Q: The target is TsaE, a tRNA threonylcarbamoyladenosine biosynthesis protein from Ignavibacteria: MKIPEFEIFSNCEAETKEAAAKLSEEIEEGDIFALTGDLGAGKTTFIKAVVKSIGIDDSNSPSFALVNVYRGRKKIYHFDFYRINKVEELYDIGFDEYLSDESSVKFIEWAELFPEILPGQYYQIKFEYVNNSKRKITLKHVQN

The starting binder is a nanobody: EVQLVESGGGLVQAGGSLRLSCVASGINFRDAALAWYRQPPGNERDWVATILEDRIRYADSVKGRFTVSRDNAKNTLYLQMNSLEPEDTATYYCWDIQNVIWGQGTLVTVSS

Folding the sequences together gives this model.
Amino acid sequence: MKIPEFEIFSNCEAETKEAAAKLSEEIEEGDIFALTGDLGAGKTTFIKAVVKSIGIDDSNSPSFALVNVYRGRKKIYHFDFYRINKVEELYDIGFDEYLSDESSVKFIEWAELFPEILPGQYYQIKFEYVNNSKRKITLKHVQN
Amino acid sequence: EVQLVESGGGLVQAGGSLRLSCVASGINFRDAALAWYRQPPGNERDWVATILEDRIRYADSVKGRFTVSRDNAKNTLYLQMNSLEPEDTATYYCWDIQNVIWGQGTLVTVSS
Repeated sequence: MKIPEFEIFSNCEAETKEAAAKLSEEIEEGDIFALTGDLGAGKTTFIKAVVKSIGIDDSNSPSFALVNVYRGRKKIYHFDFYRINKVEELYDIGFDEYLSDESSVKFIEWAELFPEILPGQYYQIKFEYVNNSKRKITLKHVQN
Repeated sequence: EVQLVESGGGLVQAGGSLRLSCVASGINFRDAALAWYRQPPGNERDWVATILEDRIRYADSVKGRFTVSRDNAKNTLYLQMNSLEPEDTATYYCWDIQNVIWGQGTLVTVSS
């Protein structure tokens, strides 16, 4: 895994977006990012900033889809496991096929809700609430 | 520093019960996303159960037989295993999902 592990504190939304932009410079096709941590700790803000930094416009987000697809310099699949009630919903959409698509980058919010479906290697980004303005963002390598 | 230590493994007859403990240090235990995994001899680790806040999920193979609970005062996660079968023989691991920390494991052997 090319991206080095890190731990940072973000004192505002702009600093969270800056961290996302820096990560975007290191992202490669096939990378899988599992986003974990507290509700409202900046996970969605971070993903949106990555998407913006890669110069991607939103594609359609059909009401029946469990995946958001962003196309541009890189293809990004974005999943939010908070919206899933049963792991079978992921099997029904062929989640394994999305994970194995080595031409894409995957972002999985609330990945800790269904850890059993995650691959043997991925990046984990933990978002922790510290106070009203401050967050802690940690990237680690996972190899199971 | 985060540390997880499992205990309570041993030899038990089929149909028996055993309770595993995972003592955690260096984490905010109440808010932690924790899981039990097991590794049968010669096989890969299999997911057993996950606890996050009030959400507890079990693998189909253990539903109704295994129960997860925790004691926040002791920073301890428990796995109560009832109606044990030889297929439950494995090294059981506690995993802090968000900090990416595994315990060293505790061996459970279920004899027929």

Numbering each chain sequentially, with no antibody scheme, where do they meet?

A: The nanobody's CDR2 lies against the target stretch from E112 to E116, along with binder A33 in CDR1 and W47 in the framework. CDR3 touches the same stretch and extends to target strand residues Q124, K126, K140 and V142. All structures and outcomes here are computed, and none is measured.

Q: What does L52→V, in the binder's CDR2, do?

A: It is predicted to strengthen binding, and this design becomes the incumbent, the best so far, on which the next substitution is made. Leucine rests against target L113, while valine touches both L113 and E112. Binder R55 also gains a hydrogen bond to the backbone of target I84, so the shorter side chain may let the loop settle closer.

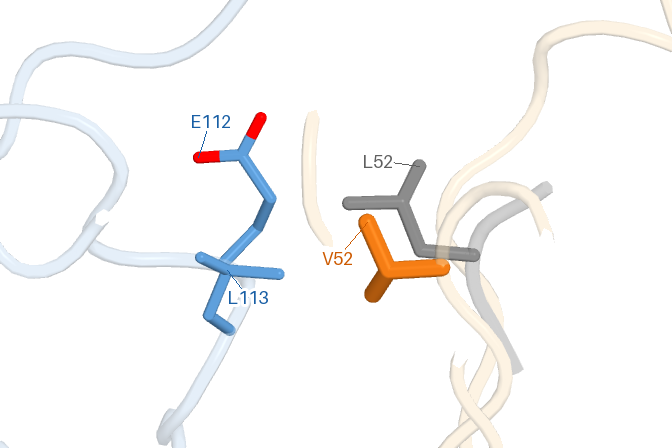
L52→V beside target E112 and L113, with the old side chain gray, the new one orange and target residues blue. Here and below, any dashes link polar atoms that lie close in one sampled model; the text counts only contacts that most of the models share.

Q: With V52 in place, how does R57→K in CDR2 fare?

A: It ranks worse, so arginine stays. Both residues hydrogen-bond to the backbone of target L113, lie against F114 and form a salt bridge with E116. The contacts do not explain the difference, though arginine's broad guanidinium group may serve those partners together more easily.

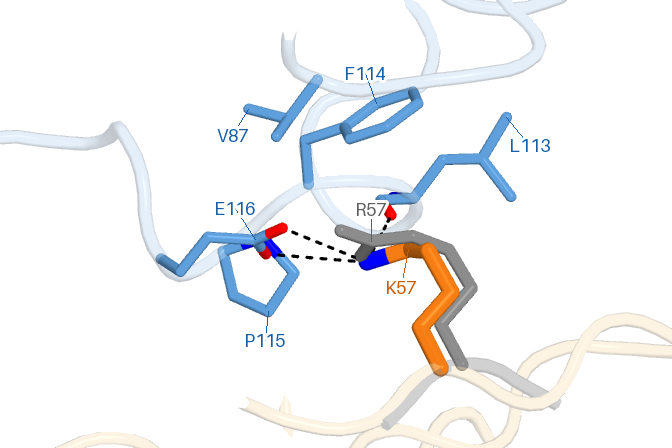
R57→K with target L113, F114 and E116.

Q: And E53→D, in the same loop?

A: That substitution is computed to be unfavorable. Glutamate only grazes target W110, and the shorter aspartate makes no lasting contact. So faint a loss offers little explanation.

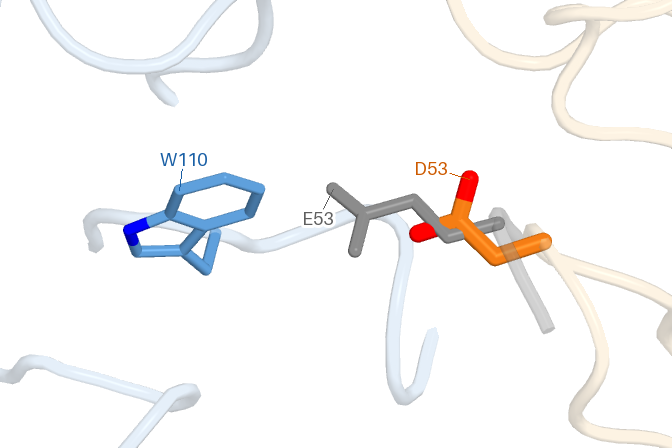
E53→D near target W110.

Q: What about E53→R together with Q98→Y in CDR3?

A: The pair ranks better and joins V52 in the incumbent. Arginine just brushes target W110, as glutamate does. Tyrosine retains glutamine's contacts with target T36 and K126, its hydrogen bond to E112 and its backbone hydrogen bond to Q124, and adds packing against G37 and E112. Meanwhile, binder N99 loses its bond to target K126, and binder V100 leaves target Q124. The ring may fill the site better, or the charge reversal may suit an acidic surface; this round cannot separate them.

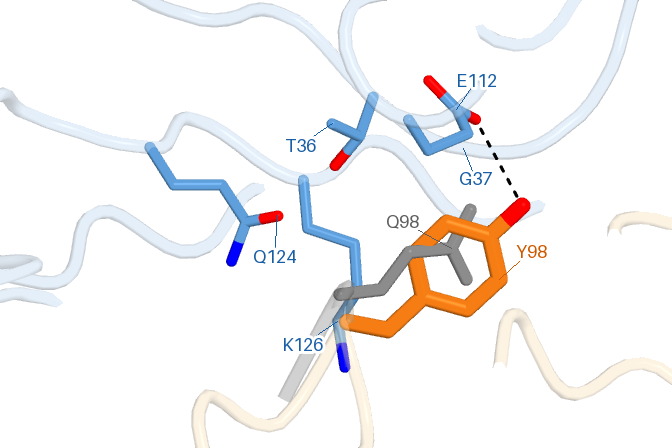
Q98→Y among target T36, G37, E112, Q124 and K126.

Q: Back in CDR2, what happens with R57→L?

A: Binding is predicted to weaken greatly. Leucine still touches target F114, but cannot supply the salt bridge to E116 or the hydrogen bond to the L113 backbone. A new bond from binder R55 to the backbone of target Y82 apparently does not compensate.

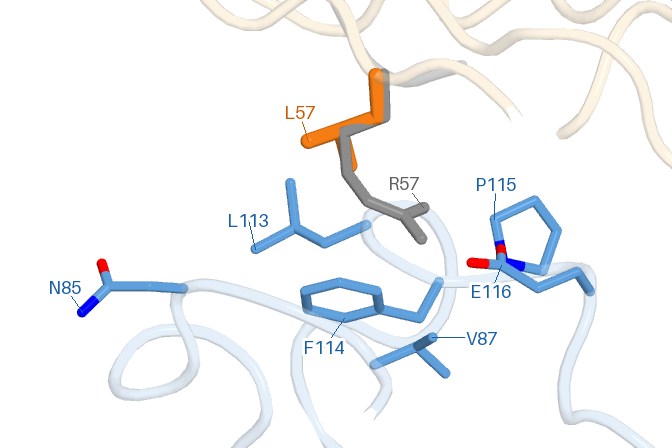
R57→L with target L113, F114 and E116.

Q: How does W95→Y, at the start of CDR3, compare?

A: It is predicted to be neutral, and the incumbent keeps W95. Tryptophan skims target P115, Y122, V142 and N144, whereas tyrosine skims only the last two, and binder R55 picks up contact with target F114. Neither ring seems to bear much of the interface.

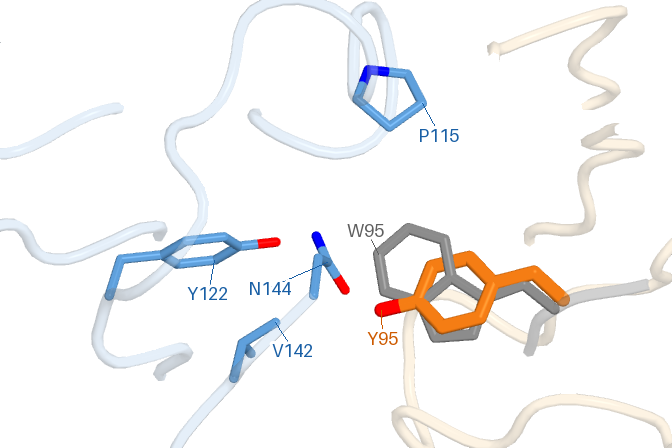
W95→Y near target P115, Y122, V142 and N144.

Q: Further along CDR3, what of V100→T?

A: This one is predicted to be deleterious. Valine lies against target K140 and V142, while threonine keeps only V142. The backbone hydrogen bonds from binder Y98 to target Q124 and from binder N99 to target K140 also disappear, and binder R55 trades contact with target L113 for a bond to the N85 backbone. A hydroxyl in place of a methyl may unseat CDR3 from the target's strands.

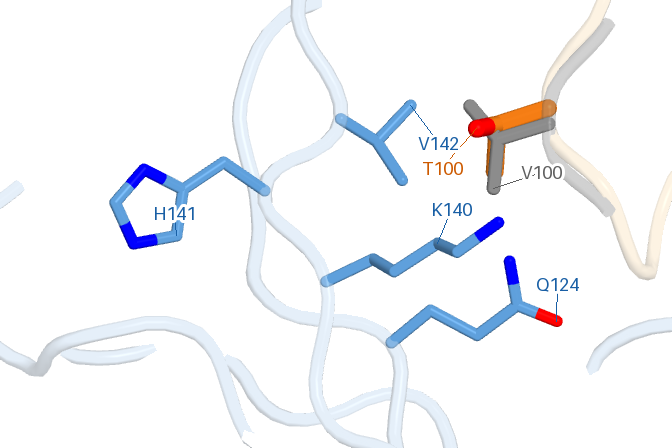
V100→T beside target Q124, K140 and V142.

Q: What does R57→Y do in CDR2?

A: It ranks far worse. Like leucine, tyrosine preserves contact with target F114 but loses the links to E116 and the L113 backbone, although binder N99 regains its bond to target K126. Packing alone appears insufficient at this position.

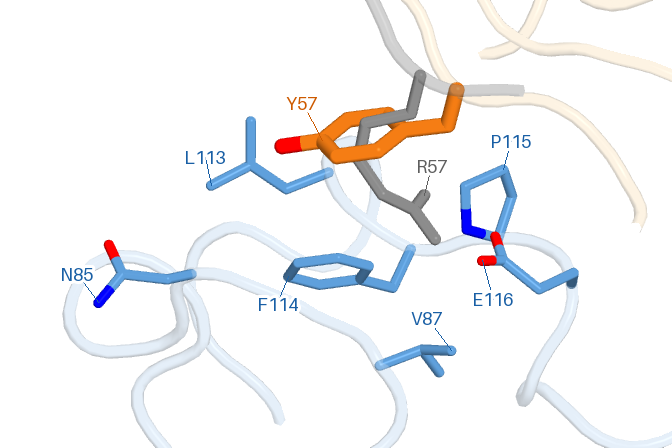
R57→Y with target L113, F114 and E116.

Q: Suppose R55→P in CDR2 comes with I97→T in CDR3?

A: Together they are computed to be strongly unfavorable. Proline gives up arginine's hold on target L113 and the I84 backbone, though binder R53 takes over both contacts. Threonine keeps isoleucine's contact with target E112 and backbone bond to Q124, but loses P115. Binder Y98 loses its own bond to target Q124, while binder D60 is no longer near the like charge of target E88. A constrained CDR2 backbone or reduced nonpolar packing in CDR3 could each be responsible.

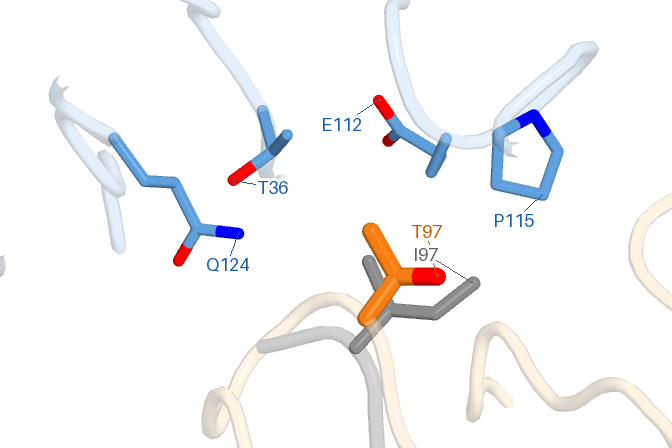
I97→T among target T36, E112, P115 and Q124.

Q: And V52→S in CDR2 with Y98→R in CDR3?

A: The prediction is much weaker binding, and the nanobody shifts on the target. Serine loses valine's packing against target E112 and L113 and only grazes target E97. Arginine leaves the tyrosine's site to form a salt bridge with target E97, hydrogen-bond to that residue's backbone and to target S100, and touch target D101. These new polar contacts seem a poor exchange, but this round alone cannot assign the shift to either substitution.

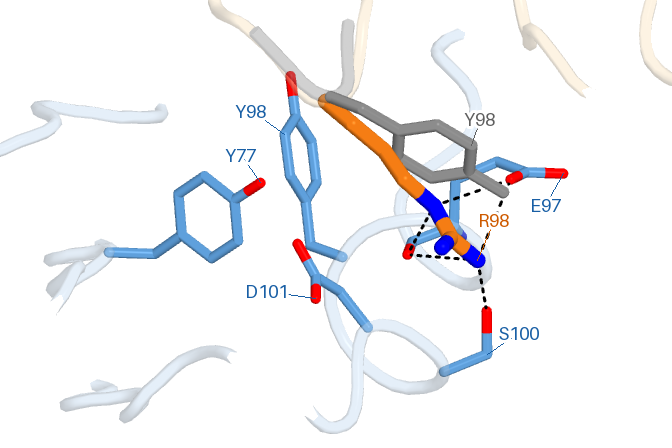
Y98→R, with the old binder laid onto the new pose, near target E97, S100 and D101.

Q: What comes of R55→Y and R57→A, both in CDR2?

A: The combination ranks worse. Alanine loses all of arginine's contacts with target L113, F114 and E116. Tyrosine at 55 stays against target L113 and hydrogen-bonds to its backbone instead of that of I84. It may thus cover part of binder R57's role, but it cannot replace the salt bridge.

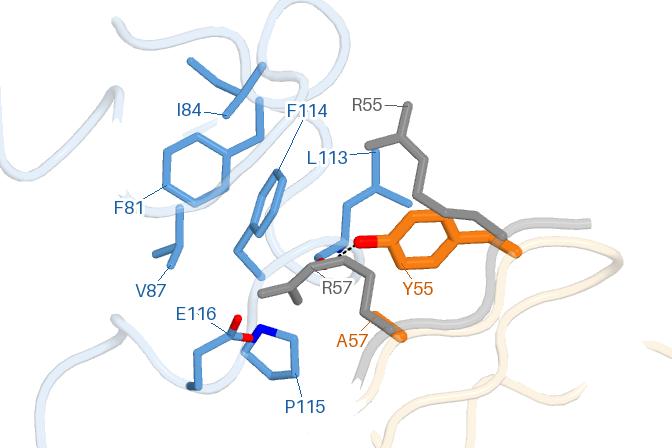
R55→Y and R57→A with target I84, L113, F114 and E116.

Q: In CDR3, how do Y98→L and V100→F fare?

A: They are predicted to be highly deleterious. Leucine touches target T36 and E112, but loses G37, K126 and the hydrogen bonds to E112 and Q124. Phenylalanine keeps target V142 but not K140, and binder N99 exchanges its backbone bond to target K140 for a bond to K126. The loop may fit the strands less well, through either change or both.

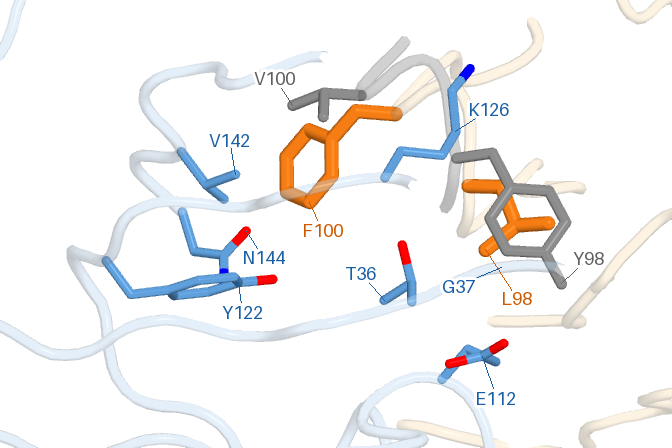
Y98→L and V100→F among target T36, G37, E112, K126 and V142.

Q: What does Y98→R do by itself?

A: It ranks about level with the incumbent, which keeps tyrosine. Arginine covers the same target residues, T36, G37, E112 and K126, and forms a salt bridge with E112 in place of the hydrogen bond. The backbone bond to target Q124 goes, while binder N99 bonds to target K126. This tolerance suggests that the earlier shift stems from V52→S, alone or in combination with the arginine.

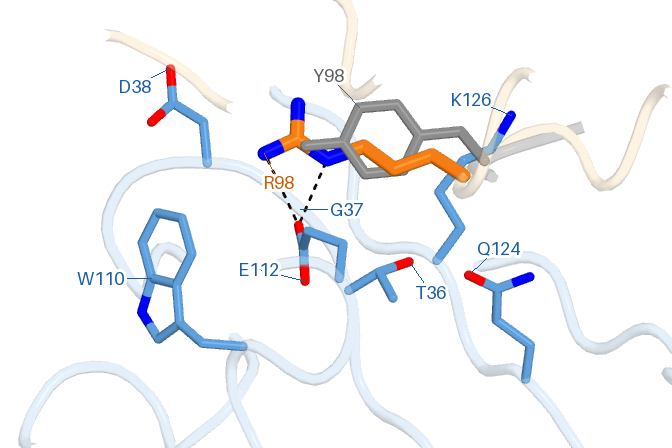
Y98→R among target T36, G37, E112, Q124 and K126.

Q: What about I97→V with Y98→Q, restoring CDR3's original glutamine?

A: That pair is computed to be unfavorable. Valine keeps isoleucine's partners, but glutamine holds only target T36 and K126, losing G37, E112 and the bond to Q124. Binder N99 and V100 regain target K126 and Q124, respectively, and binder R55 moves from target L113 to the N85 backbone. Two smaller side chains may leave the area around target E112 less well filled, though their separate effects are unknown.

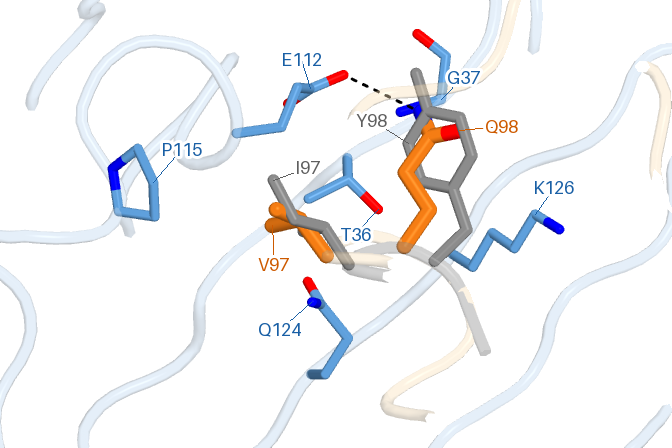
I97→V and Y98→Q with target T36, E112, P115, Q124 and K126.

Q: And I97→Q with Y98→W at those positions?

A: This design ranks far worse, despite plentiful contacts. Glutamine keeps isoleucine's partners and adds a hydrogen bond to the backbone of target E112. Tryptophan keeps tyrosine's packing and bond to target E112, gaining a bond to T36 but losing the one to Q124. Binder R55 bonds to the target Y82 backbone, and binder N99 to target K126. The contacts do not account for so large a drop; burying a polar amide beside target P115 or accommodating a larger ring might.

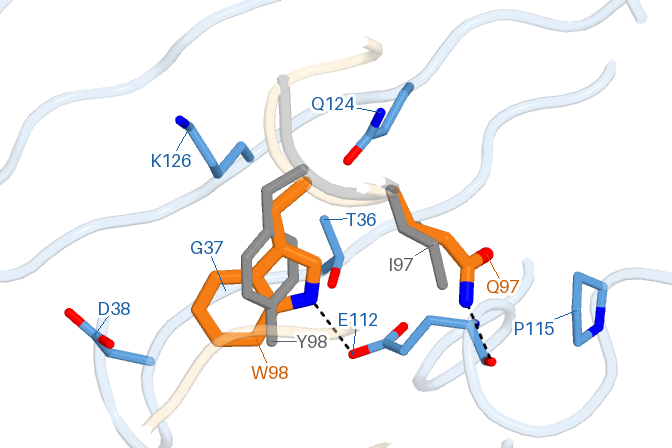
I97→Q and Y98→W with target T36, E112, P115, Q124 and K126.

Q: How does R53→L in CDR2 do alongside V100→T in CDR3?

A: The two are predicted to weaken binding. Leucine settles against target W110, which arginine only brushes. Threonine again loses target K140, and binder Y98 again loses its backbone bond to target Q124. Since V100→T ranks worse alone, it may well explain this round, with leucine failing to rescue it.

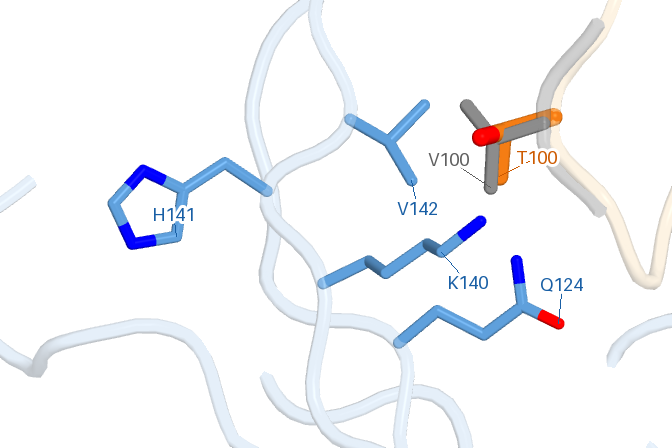
V100→T beside target Q124, K140 and V142.

Q: What happens with Y98→P in CDR3?

A: Its predicted effect is neutral, so tyrosine stays. Proline touches only target T36 and K126, without tyrosine's hydrogen bonds, and binder I97 loses its backbone bond to target Q124. Neighbors may compensate, as binder N99 now touches and bonds to target K126, and binder V100 reaches target Q124. An aromatic ring does not appear essential here.

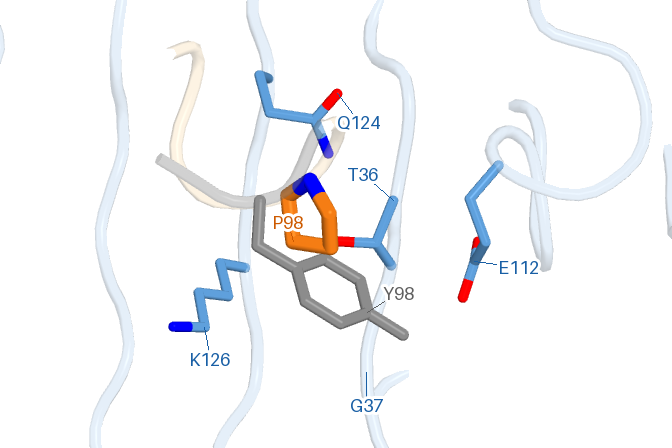
Y98→P among target T36, G37, E112, Q124 and K126.

Q: And R55→H in CDR2?

A: The ranking is essentially unchanged, and the substitution is not carried forward. Arginine touches target L113 and bonds to the I84 backbone, whereas histidine has no persistent partner. Those contacts therefore seem dispensable.

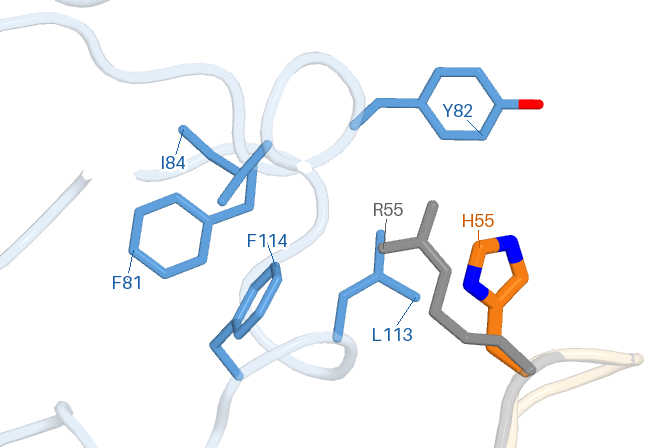
R55→H near target I84, L113 and F114.

Q: Which design is best overall?

A: It carries L52→V, E53→R and Q98→Y, ranks far better than the start, and has a confidently predicted interface: EVQLVESGGGLVQAGGSLRLSCVASGINFRDAALAWYRQPPGNERDWVATIVRDRIRYADSVKGRFTVSRDNAKNTLYLQMNSLEPEDTATYYCWDIYNVIWGQGTLVTVSS

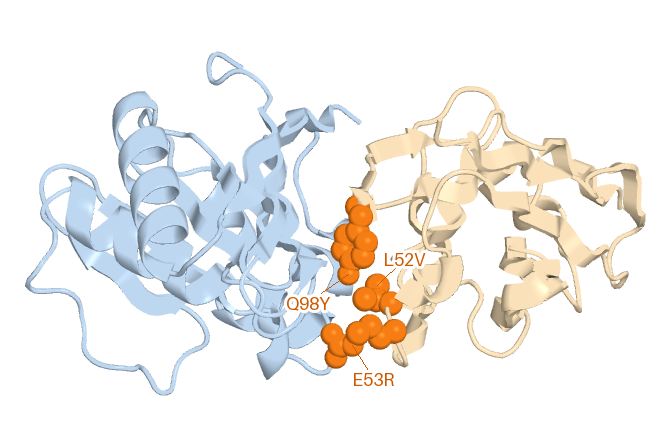
The whole final complex, with the target pale blue, the binder pale orange and the side chains that differ from the start as orange spheres.

Q: What does this target want from a binder?

A: The predictions favor a CDR2 that grips target E112 to E116 and a CDR3 that lies along the neighboring strands. The clearest preference is arginine at binder position 57, joining target L113, F114 and E116. Even lysine ranks worse there, and leucine and tyrosine far worse. Compact nonpolar side chains are favored elsewhere in the binder: valine at 52, valine at 100 and probably isoleucine at 97, although that position changes only in pairs.

Binder position 98 accepts tyrosine, arginine or proline about equally, and the gain that accompanies tyrosine cannot be separated from arginine at 53. Position 55 tolerates histidine, and 95 tolerates tyrosine. The predictions discourage aspartate at 53, threonine at 100 and, less certainly, polar residues at 52 and 97. Extra hydrogen bonds alone are no guarantee of stronger predicted binding.